Target, chorismate mutase from a Candidatus Aminicenantes bacterium: MKEKIFLRGIRGAIQLRKNTREEILNKTMELLKKMMEENNVKEDEIVSVFFTVTKDLNREFPAYALREMGLKNVPALCAKEIDVPKSMGKVIRILMHVYTNLSQKEIKHQYLGRTKFLRPDLSGVKNGNSNET

Starting design, a 74-residue minibinder: QSYDDMSEEQKQFVLMDFQDEYIAEVKAANGGSDELPPLSRAQIAALIRAFLVRKGRPADADAVIKDFNEQYLQ

Predicted structure:
Amino acid sequence: MKEKIFLRGIRGAIQLRKNTREEILNKTMELLKKMMEENNVKEDEIVSVFFTVTKDLNREFPAYALREMGLKNVPALCAKEIDVPKSMGKVIRILMHVYTNLSQKEIKHQYLGRTKFLRPDLSGVKNGNSNET
Amino acid sequence: QSYDDMSEEQKQFVLMDFQDEYIAEVKAANGGSDELPPLSRAQIAALIRAFLVRKGRPADADAVIKDFNEQYLQ
């Protein structure tokens, strides 16, 4: 009998005030930690982590936060976010792919601080608005 | 200096300051939780107007609301 293990994506976002190496690393670590804690993710369950930064963040690779947390075997990629005019600046976004027994509705996406306004009617725990695309 | 005359970075700080004050109010009202209630665009606009009145900038409201909607409410 097969165990019920799924490949799931976990989304996260955090906004910085300043484009500095220190703030990029610290805020990325804060976001990663919250994403893992709220979804009970262990390092060995992480398949990949994709980071995007808005164009106004360029003082460090956010993926180096994984190294700072001791997560040295996690594959990762950093990219620039699409530069849509008037979009929110100074944002780090994370897409983390994990093996988990959580259903898609049970995944708790992590929009921290000011990025909560990116999803004003939605959270990872709410069912109605979180199911819209 | 009116909001429309600010640099893009200064405008960004105005939007951030609104959000930070509102999040702090939510935390104070909810025993430390910063989970935001569901808000309509009209409710957010009203919150922004009230914030700008407190900052002595009521004339900036339409421009700030427009930028907020474009940047945060997509």

The site combines a strand residue (Gln15), loops carrying Arg17 and Lys86 through Lys90, and a helix bearing Arg114, Lys116 and Phe117. It is rich in positive charge, and the binder meets it mainly with helices 1 and 3. Every structure here, and every call on whether binding rises, falls or holds, is computed rather than measured.

Each mutant is built on and compared with the current lead, initially the starting design. Mutated positions are always the binder's.

The first mutant combines Phe13Gln in helix 1 with Gln71Tyr in helix 3. Phe13 lies against the target's Arg17, and Gln71 against its Lys86 and Ser87. Now, when it comes to this pair, predicted binding gets much worse. No reliable pose emerges, so either lost packing or a bulky ring beside the target loop could be responsible.

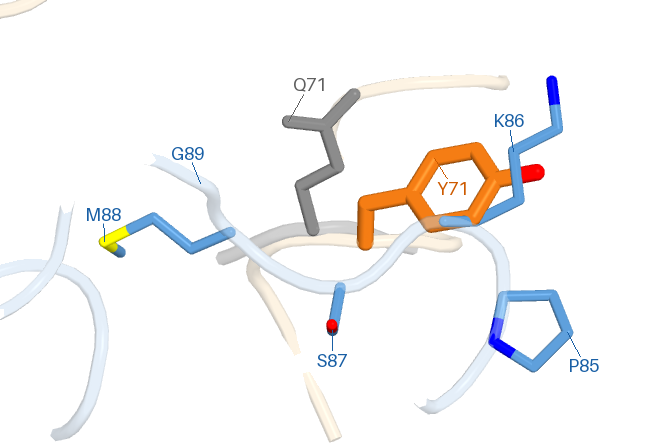
Gln71Tyr overlaid on the earlier pose near target Lys86, Ser87 and Met88, with the old side chain gray, the new one orange and target residues blue. Only one of the repeated predictions is pictured each time, with dashes for its possible hydrogen bonds; the text follows the consensus of the predictions, so the two can differ.

Next come Asp20Glu and Phe68Tyr. Asp20, in helix 1, forms salt bridges with the target's Arg17 and Arg114, while Phe68, in helix 3, rests on its Phe117. This mutant on the target: probable major impairment. Its placement is uncertain. Both changes are conservative, but an extra methylene could misalign the bridges, and a hydroxyl may be unwelcome in a nonpolar contact.

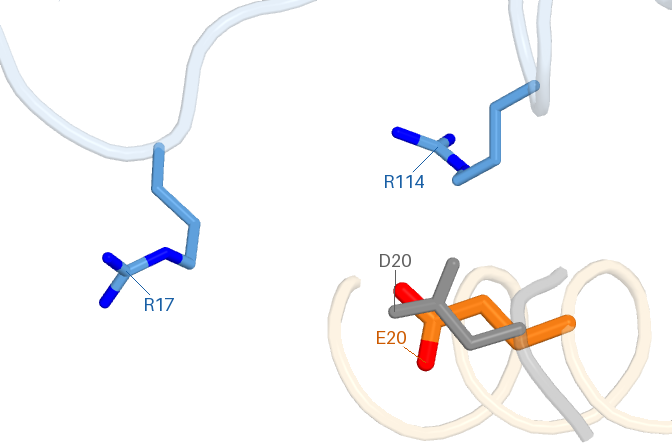
Asp20Glu with target Arg17 and Arg114.

Asp17Glu lengthens another helix 1 acid, which pairs with the target's Arg17, and Phe68Trp enlarges the ring touching its Phe117. Binding after these mutations is predicted to be much weaker. The model cannot settle on a complex. Charge and aromaticity survive, so size may be the trouble.

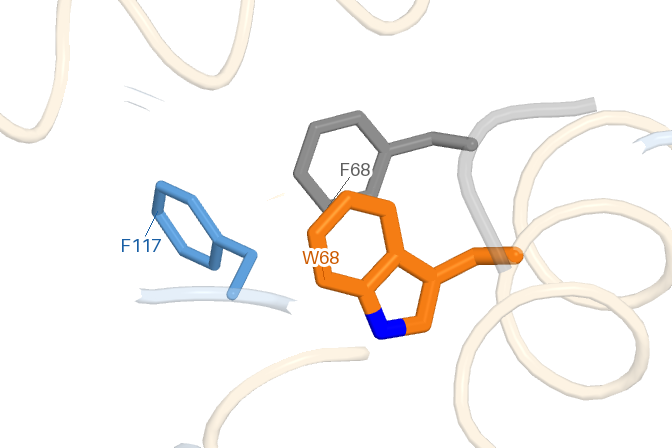
Phe68Trp with target Phe117.

Met16Leu and Asp17Gln alter neighbors in helix 1. Met16 nestles against the target's Gln15, Arg17 and Arg114, and Asp17 bridges to that same arginine 17. From what the model says, the pair likely diminishes binding greatly. There is no dependable pose to inspect, though branched leucine may fit less well than flexible methionine, and glutamine gives up the charge.

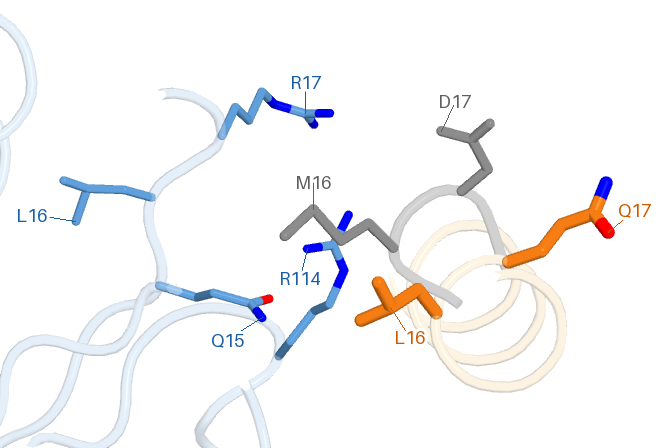
Met16Leu and Asp17Gln with target Gln15, Arg17 and Arg114.

Asp20Gln neutralizes the acid between the two target arginines, while Glu35Gly removes a loop side chain with no lasting target contact. With these two, predicted binding gets much worse. The docking is unresolved, and I would suspect the missing charge first, although glycine could also loosen the loop.

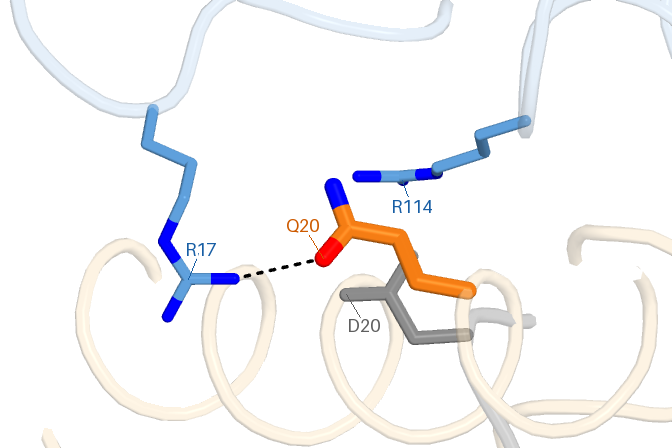
Asp20Gln with target Arg17 and Arg114.

Gln12Asp and Tyr22Lys, both in helix 1, replace a hydrogen-bond partner of the target's Lys90 and a ring lying on its Phe117. The call here: probable impairment. No clear binding mode appears. An acid near Lys90 sounds reasonable, but Lys22 trades aromatic packing for positive charge facing an already basic site.

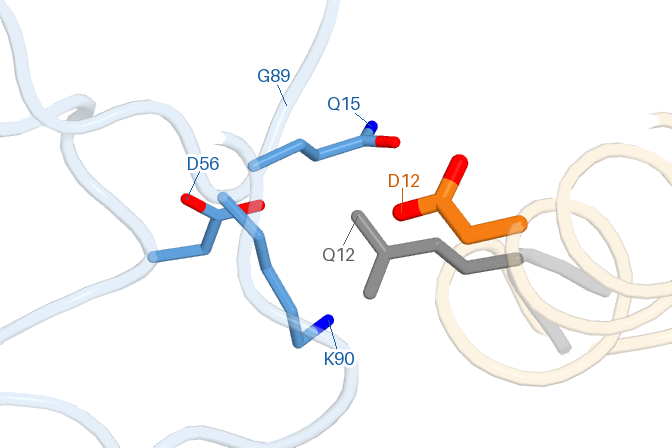
Gln12Asp with target Gln15, Asp56 and Lys90.

Another helix 1 mutant pairs Phe18Asp with Tyr22Phe. Phe18 has no regular contact with the target, whereas Tyr22 meets its Phe117. Binding afterward is expected to be far weaker. The model finds no convincing placement. Since position 22 keeps its ring, Asp18 may be disturbing the binder's own packing, though the lost hydroxyl could matter too.

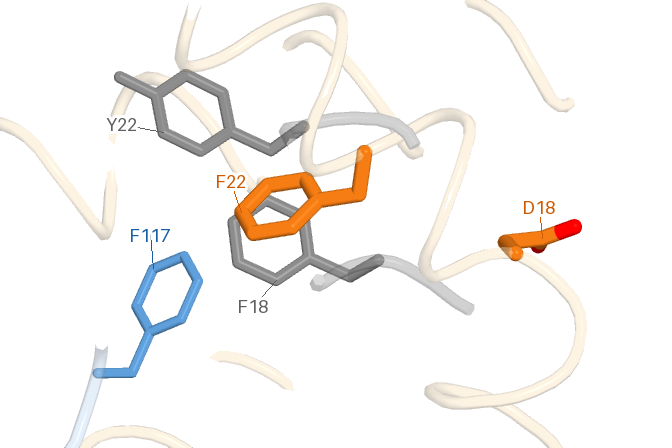
Tyr22Phe and Phe18Asp overlaid on the earlier pose, with target Phe117.

Asp20Glu returns, now with Gln71Trp, changing the partner of the target's arginines and a neighbor of its Lys86 and Ser87. The model says this likely cuts binding sharply. The pose is again undetermined. Two poor results share Glu20, which casts suspicion on it without clearing tryptophan.

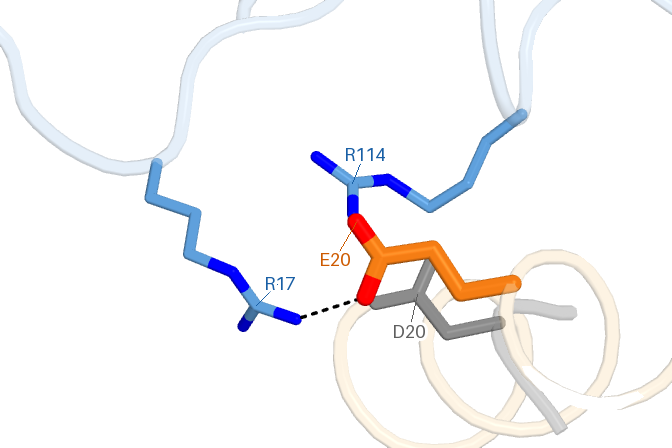
Asp20Glu with target Arg17 and Arg114.

Asp20Asn and Gln71Thr revisit those same contacts with smaller side chains. For this combination, predicted binding gets much worse, with no trustworthy complex. Asparagine keeps aspartate's shape without its charge, so shape alone may be insufficient. Threonine, a poor helix former, is another suspect.

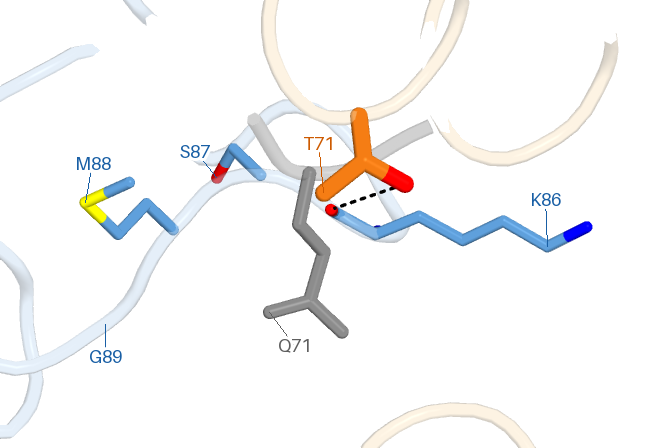
Gln71Thr with target Lys86, Ser87 and Met88.

Asp20Trp puts a large ring at the arginine-bridging position, and Pro38Phe replaces a loop proline that only grazes the target's Asp121. This pair on the target: probable severe impairment. No firm pose is found. Tryptophan can stack on arginine, but probably cannot substitute for two salt bridges.

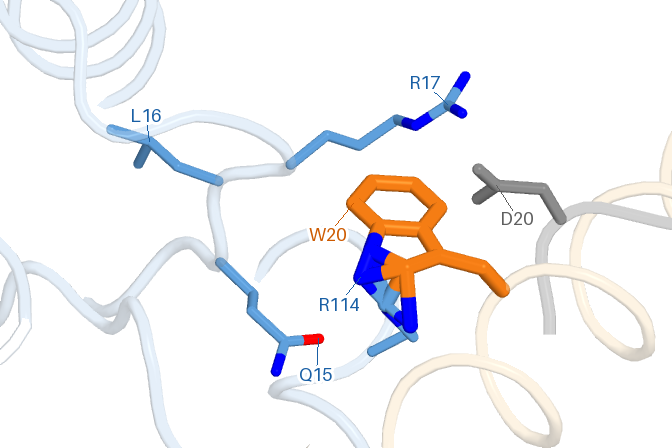
Asp20Trp with target Gln15, Arg17 and Arg114.

Met16Gln and Phe68Met change two nonpolar contacts, the first with the target's Gln15, Arg17 and Arg114, the second with its Phe117. Modelled binding after these mutations is weaker. The binder shifts, Gln16 retains only Arg114, and Met68 loses steady contact. The binder's Gln12, Phe13 and Asp17 also let go of their partners. Its Phe18 reaches target Phe117 and its Glu8 pairs with target Lys86, but its Lys11 comes close to that same positive charge. The original residues may help hold the binder in register.

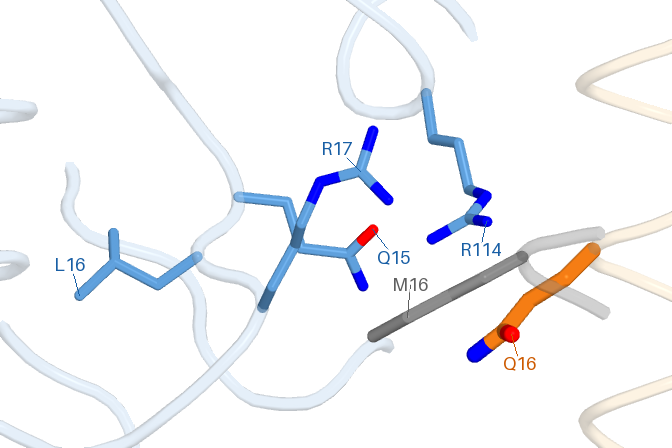
Met16Gln with target Gln15, Arg17 and Arg114.

Glu35Asp and Glu70Asp shorten two acids. Glu35, in the loop, has no stable partner, and Glu70, in helix 3, just brushes the target's Lys86. According to the model, they likely have no real effect on binding, and the current lead stays. In a shifted pose, Asp70 forms a salt bridge with target Lys86 and Asp35 skims target Arg119. An exposed ion pair may gain little over contact with water.

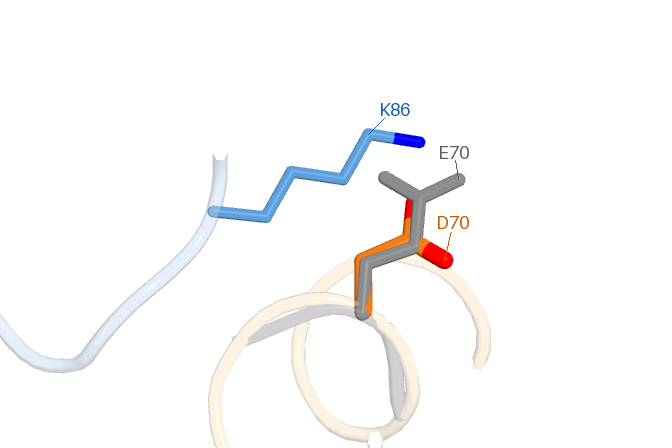
Glu70Asp with target Lys86, the old binder overlaid on the new pose.

Phe13Asp and Glu25Gln both fall in helix 1, where Phe13 leans on the target's Arg17 and Glu25 has no steady target contact. When it comes to this mutant, predicted binding gets better, and it becomes the current lead. Asp13 engages target Arg17 through a salt bridge and a backbone hydrogen bond, while Gln25 remains uninvolved. Charge pairing plausibly suits this arginine better than ring packing, and the earlier Gln13 offered neither. Still, neither mutation is tested alone.

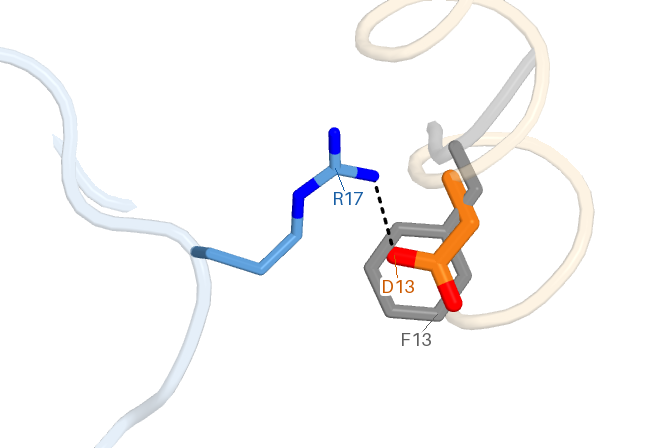
Phe13Asp with target Arg17.

On that background come Pro38Glu and Ala45Ser. Pro38 now lightly touches the target's Ser123 and Gly124, and Ala45, in helix 2, has no consistent contact. The verdict: probable wash, so neither is kept. Neither new residue engages the target, suggesting these positions are peripheral. The hydrogen bond from the binder's Gln12 to target Lys90 disappears at no apparent cost.

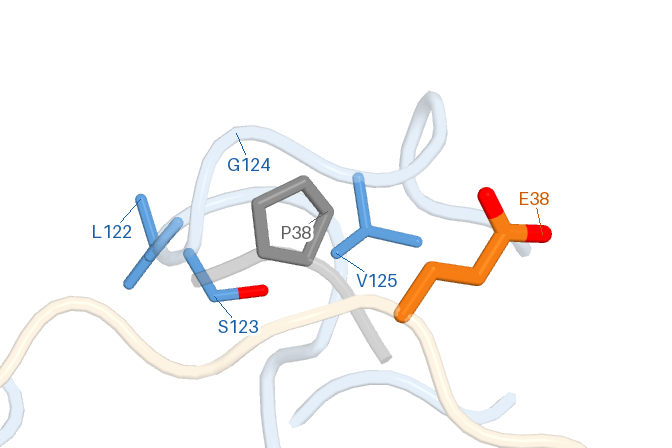
Pro38Glu with target Leu122 through Val125.

Leu36Gln and Leu73Phe change two loop leucines. Leu36 sits on the target's Lys116 and Phe117, and Leu73 only skirts that ring. Predicted binding after the swap is about the same, leaving the current lead in place. Both new residues lack steady contacts, but the binder's Glu35 picks up a salt bridge to target Lys116, which may offset the lost packing.

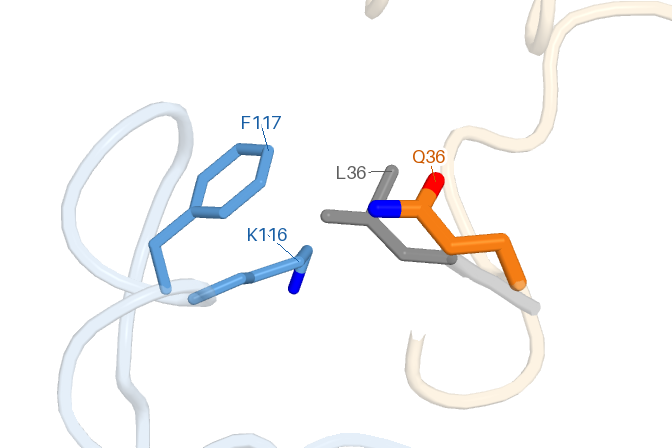
Leu36Gln with target Lys116 and Phe117.

Asp20Tyr replaces the acid bridging target Arg17 and Arg114, alongside Ser40Asn at a loop position with no regular contact. From what the model says, these likely weaken binding considerably. No credible pose results. Every Asp20 replacement has fared badly with its accompanying mutation, which suggests a need for both short reach and negative charge.

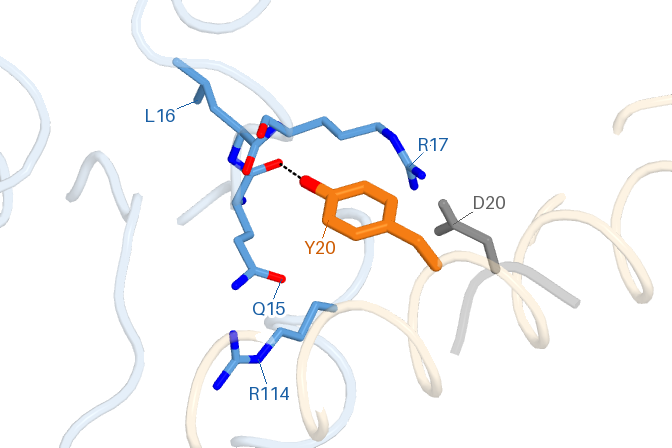
Asp20Tyr with target Gln15, Arg17 and Arg114.

Gln12Tyr and Met16Tyr add two rings to helix 1. Gln12 hydrogen-bonds to the target's Lys90, and Met16 now touches its Gln15, Arg17, Lys90 and Arg114. Here predicted binding gets much worse. Tyr12 hydrogen-bonds to target Gln15 and the backbone of Leu16, both rings pack around Gln15 and Arg17, and the binder's Gln19 and Ile44 gain contacts. However, its positions 16, 20 and 23 all lose target Arg114, including the Asp20 salt bridge. The rings may pry helix 1 away from an anchor worth more than the additions.

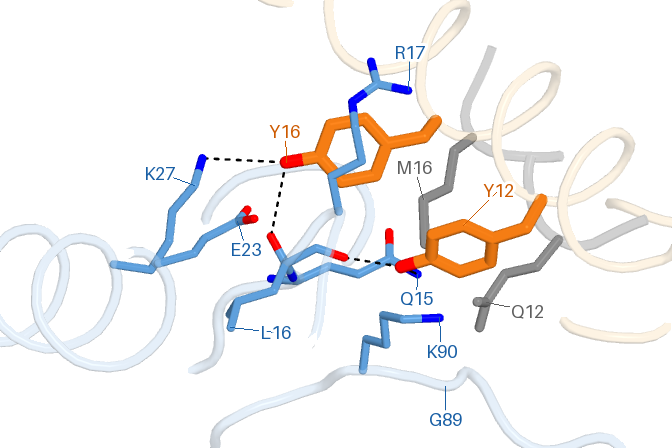
Gln12Tyr and Met16Tyr with target Gln15, Leu16, Arg17 and Lys90.

Gln12Leu and Asp17Met make the partners of target Lys90 and Arg17 nonpolar. This mutant on the target: probable heavy impairment. Its orientation is unclear. Since the Gln12 hydrogen bond looked dispensable earlier, losing the Asp17 salt bridge seems the likelier cause.

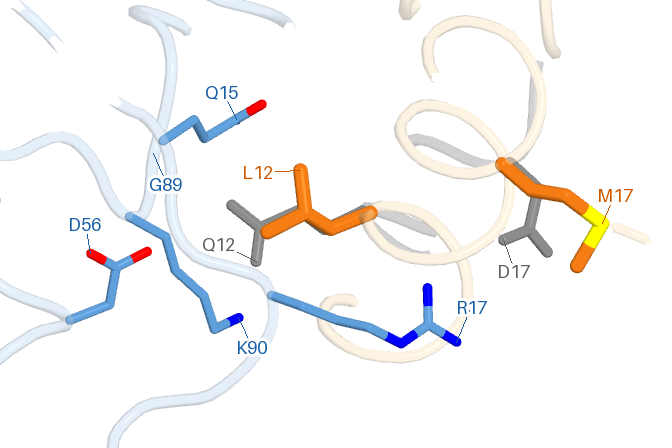
Gln12Leu and Asp17Met with target Gln15, Arg17 and Lys90.

Gln19Ala trims a helix 1 residue that packs against the target's Arg114 and Phe117 and hydrogen-bonds to the Arg114 backbone. It comes with Asn69Ile, at a helix 3 position without steady target contact. Binding after these mutations is predicted to be much stronger, making this the current lead. Ala19 keeps only the packing on Arg114, and Ile69 stays off the target. Elsewhere, the binder's Gln71 gains a backbone-to-backbone hydrogen bond with target Met88, and its Tyr72 regains one with target Gln15. Alanine may allow closer seating, or isoleucine may steady helix 3, but the contacts cannot separate these explanations.

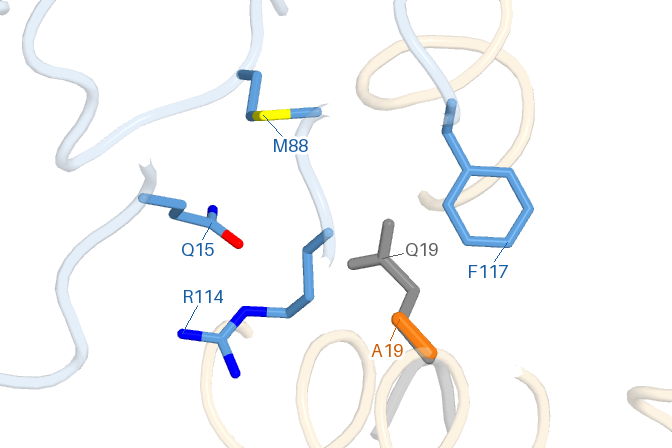
Gln19Ala with target Gln15, Met88, Arg114 and Phe117.

That mutant is the best overall, carrying Phe13Asp, Gln19Ala, Glu25Gln and Asn69Ile. It has a confidently modelled interface and is predicted to bind far better than the starting design.

Final sequence: QSYDDMSEEQKQDVLMDFADEYIAQVKAANGGSDELPPLSRAQIAALIRAFLVRKGRPADADAVIKDFIEQYLQ

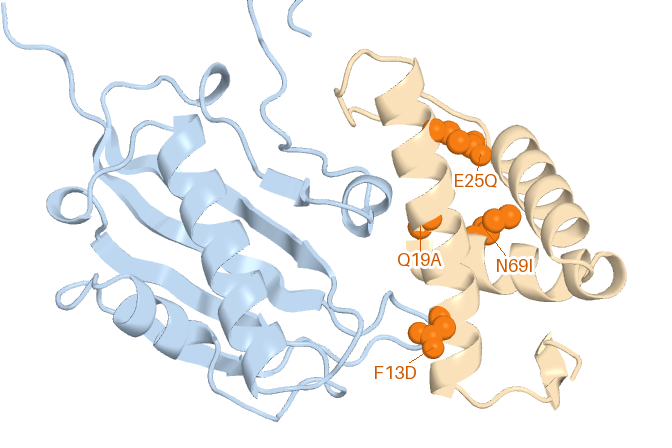
The final complex, with the target pale blue, the binder pale orange and side chains differing from the start shown as orange spheres.

For this target, the predictions favor short acids along helix 1: Asp13 and Asp17 facing the target's Arg17, and Asp20 bridging its Arg17 and Arg114. They favor flexible Met16 among those acids and small Ala19 beside Ile23 against target Arg114. The target's Phe117 suits a nonpolar surround of Tyr22, Phe68 and Tyr72, while Gln71 and Tyr72 supply hydrogen bonds to its Met88 and Gln15. The binder's loop leucines and outlying bridges to target lysines look more negotiable.

With the caveat that every mutation came in a pair, the predictions argue against lengthening or neutralizing the acids at 17 and 20, putting rings at both 12 and 16, replacing Phe68 or Gln71, or collecting new contacts at the expense of the hold on target Arg114.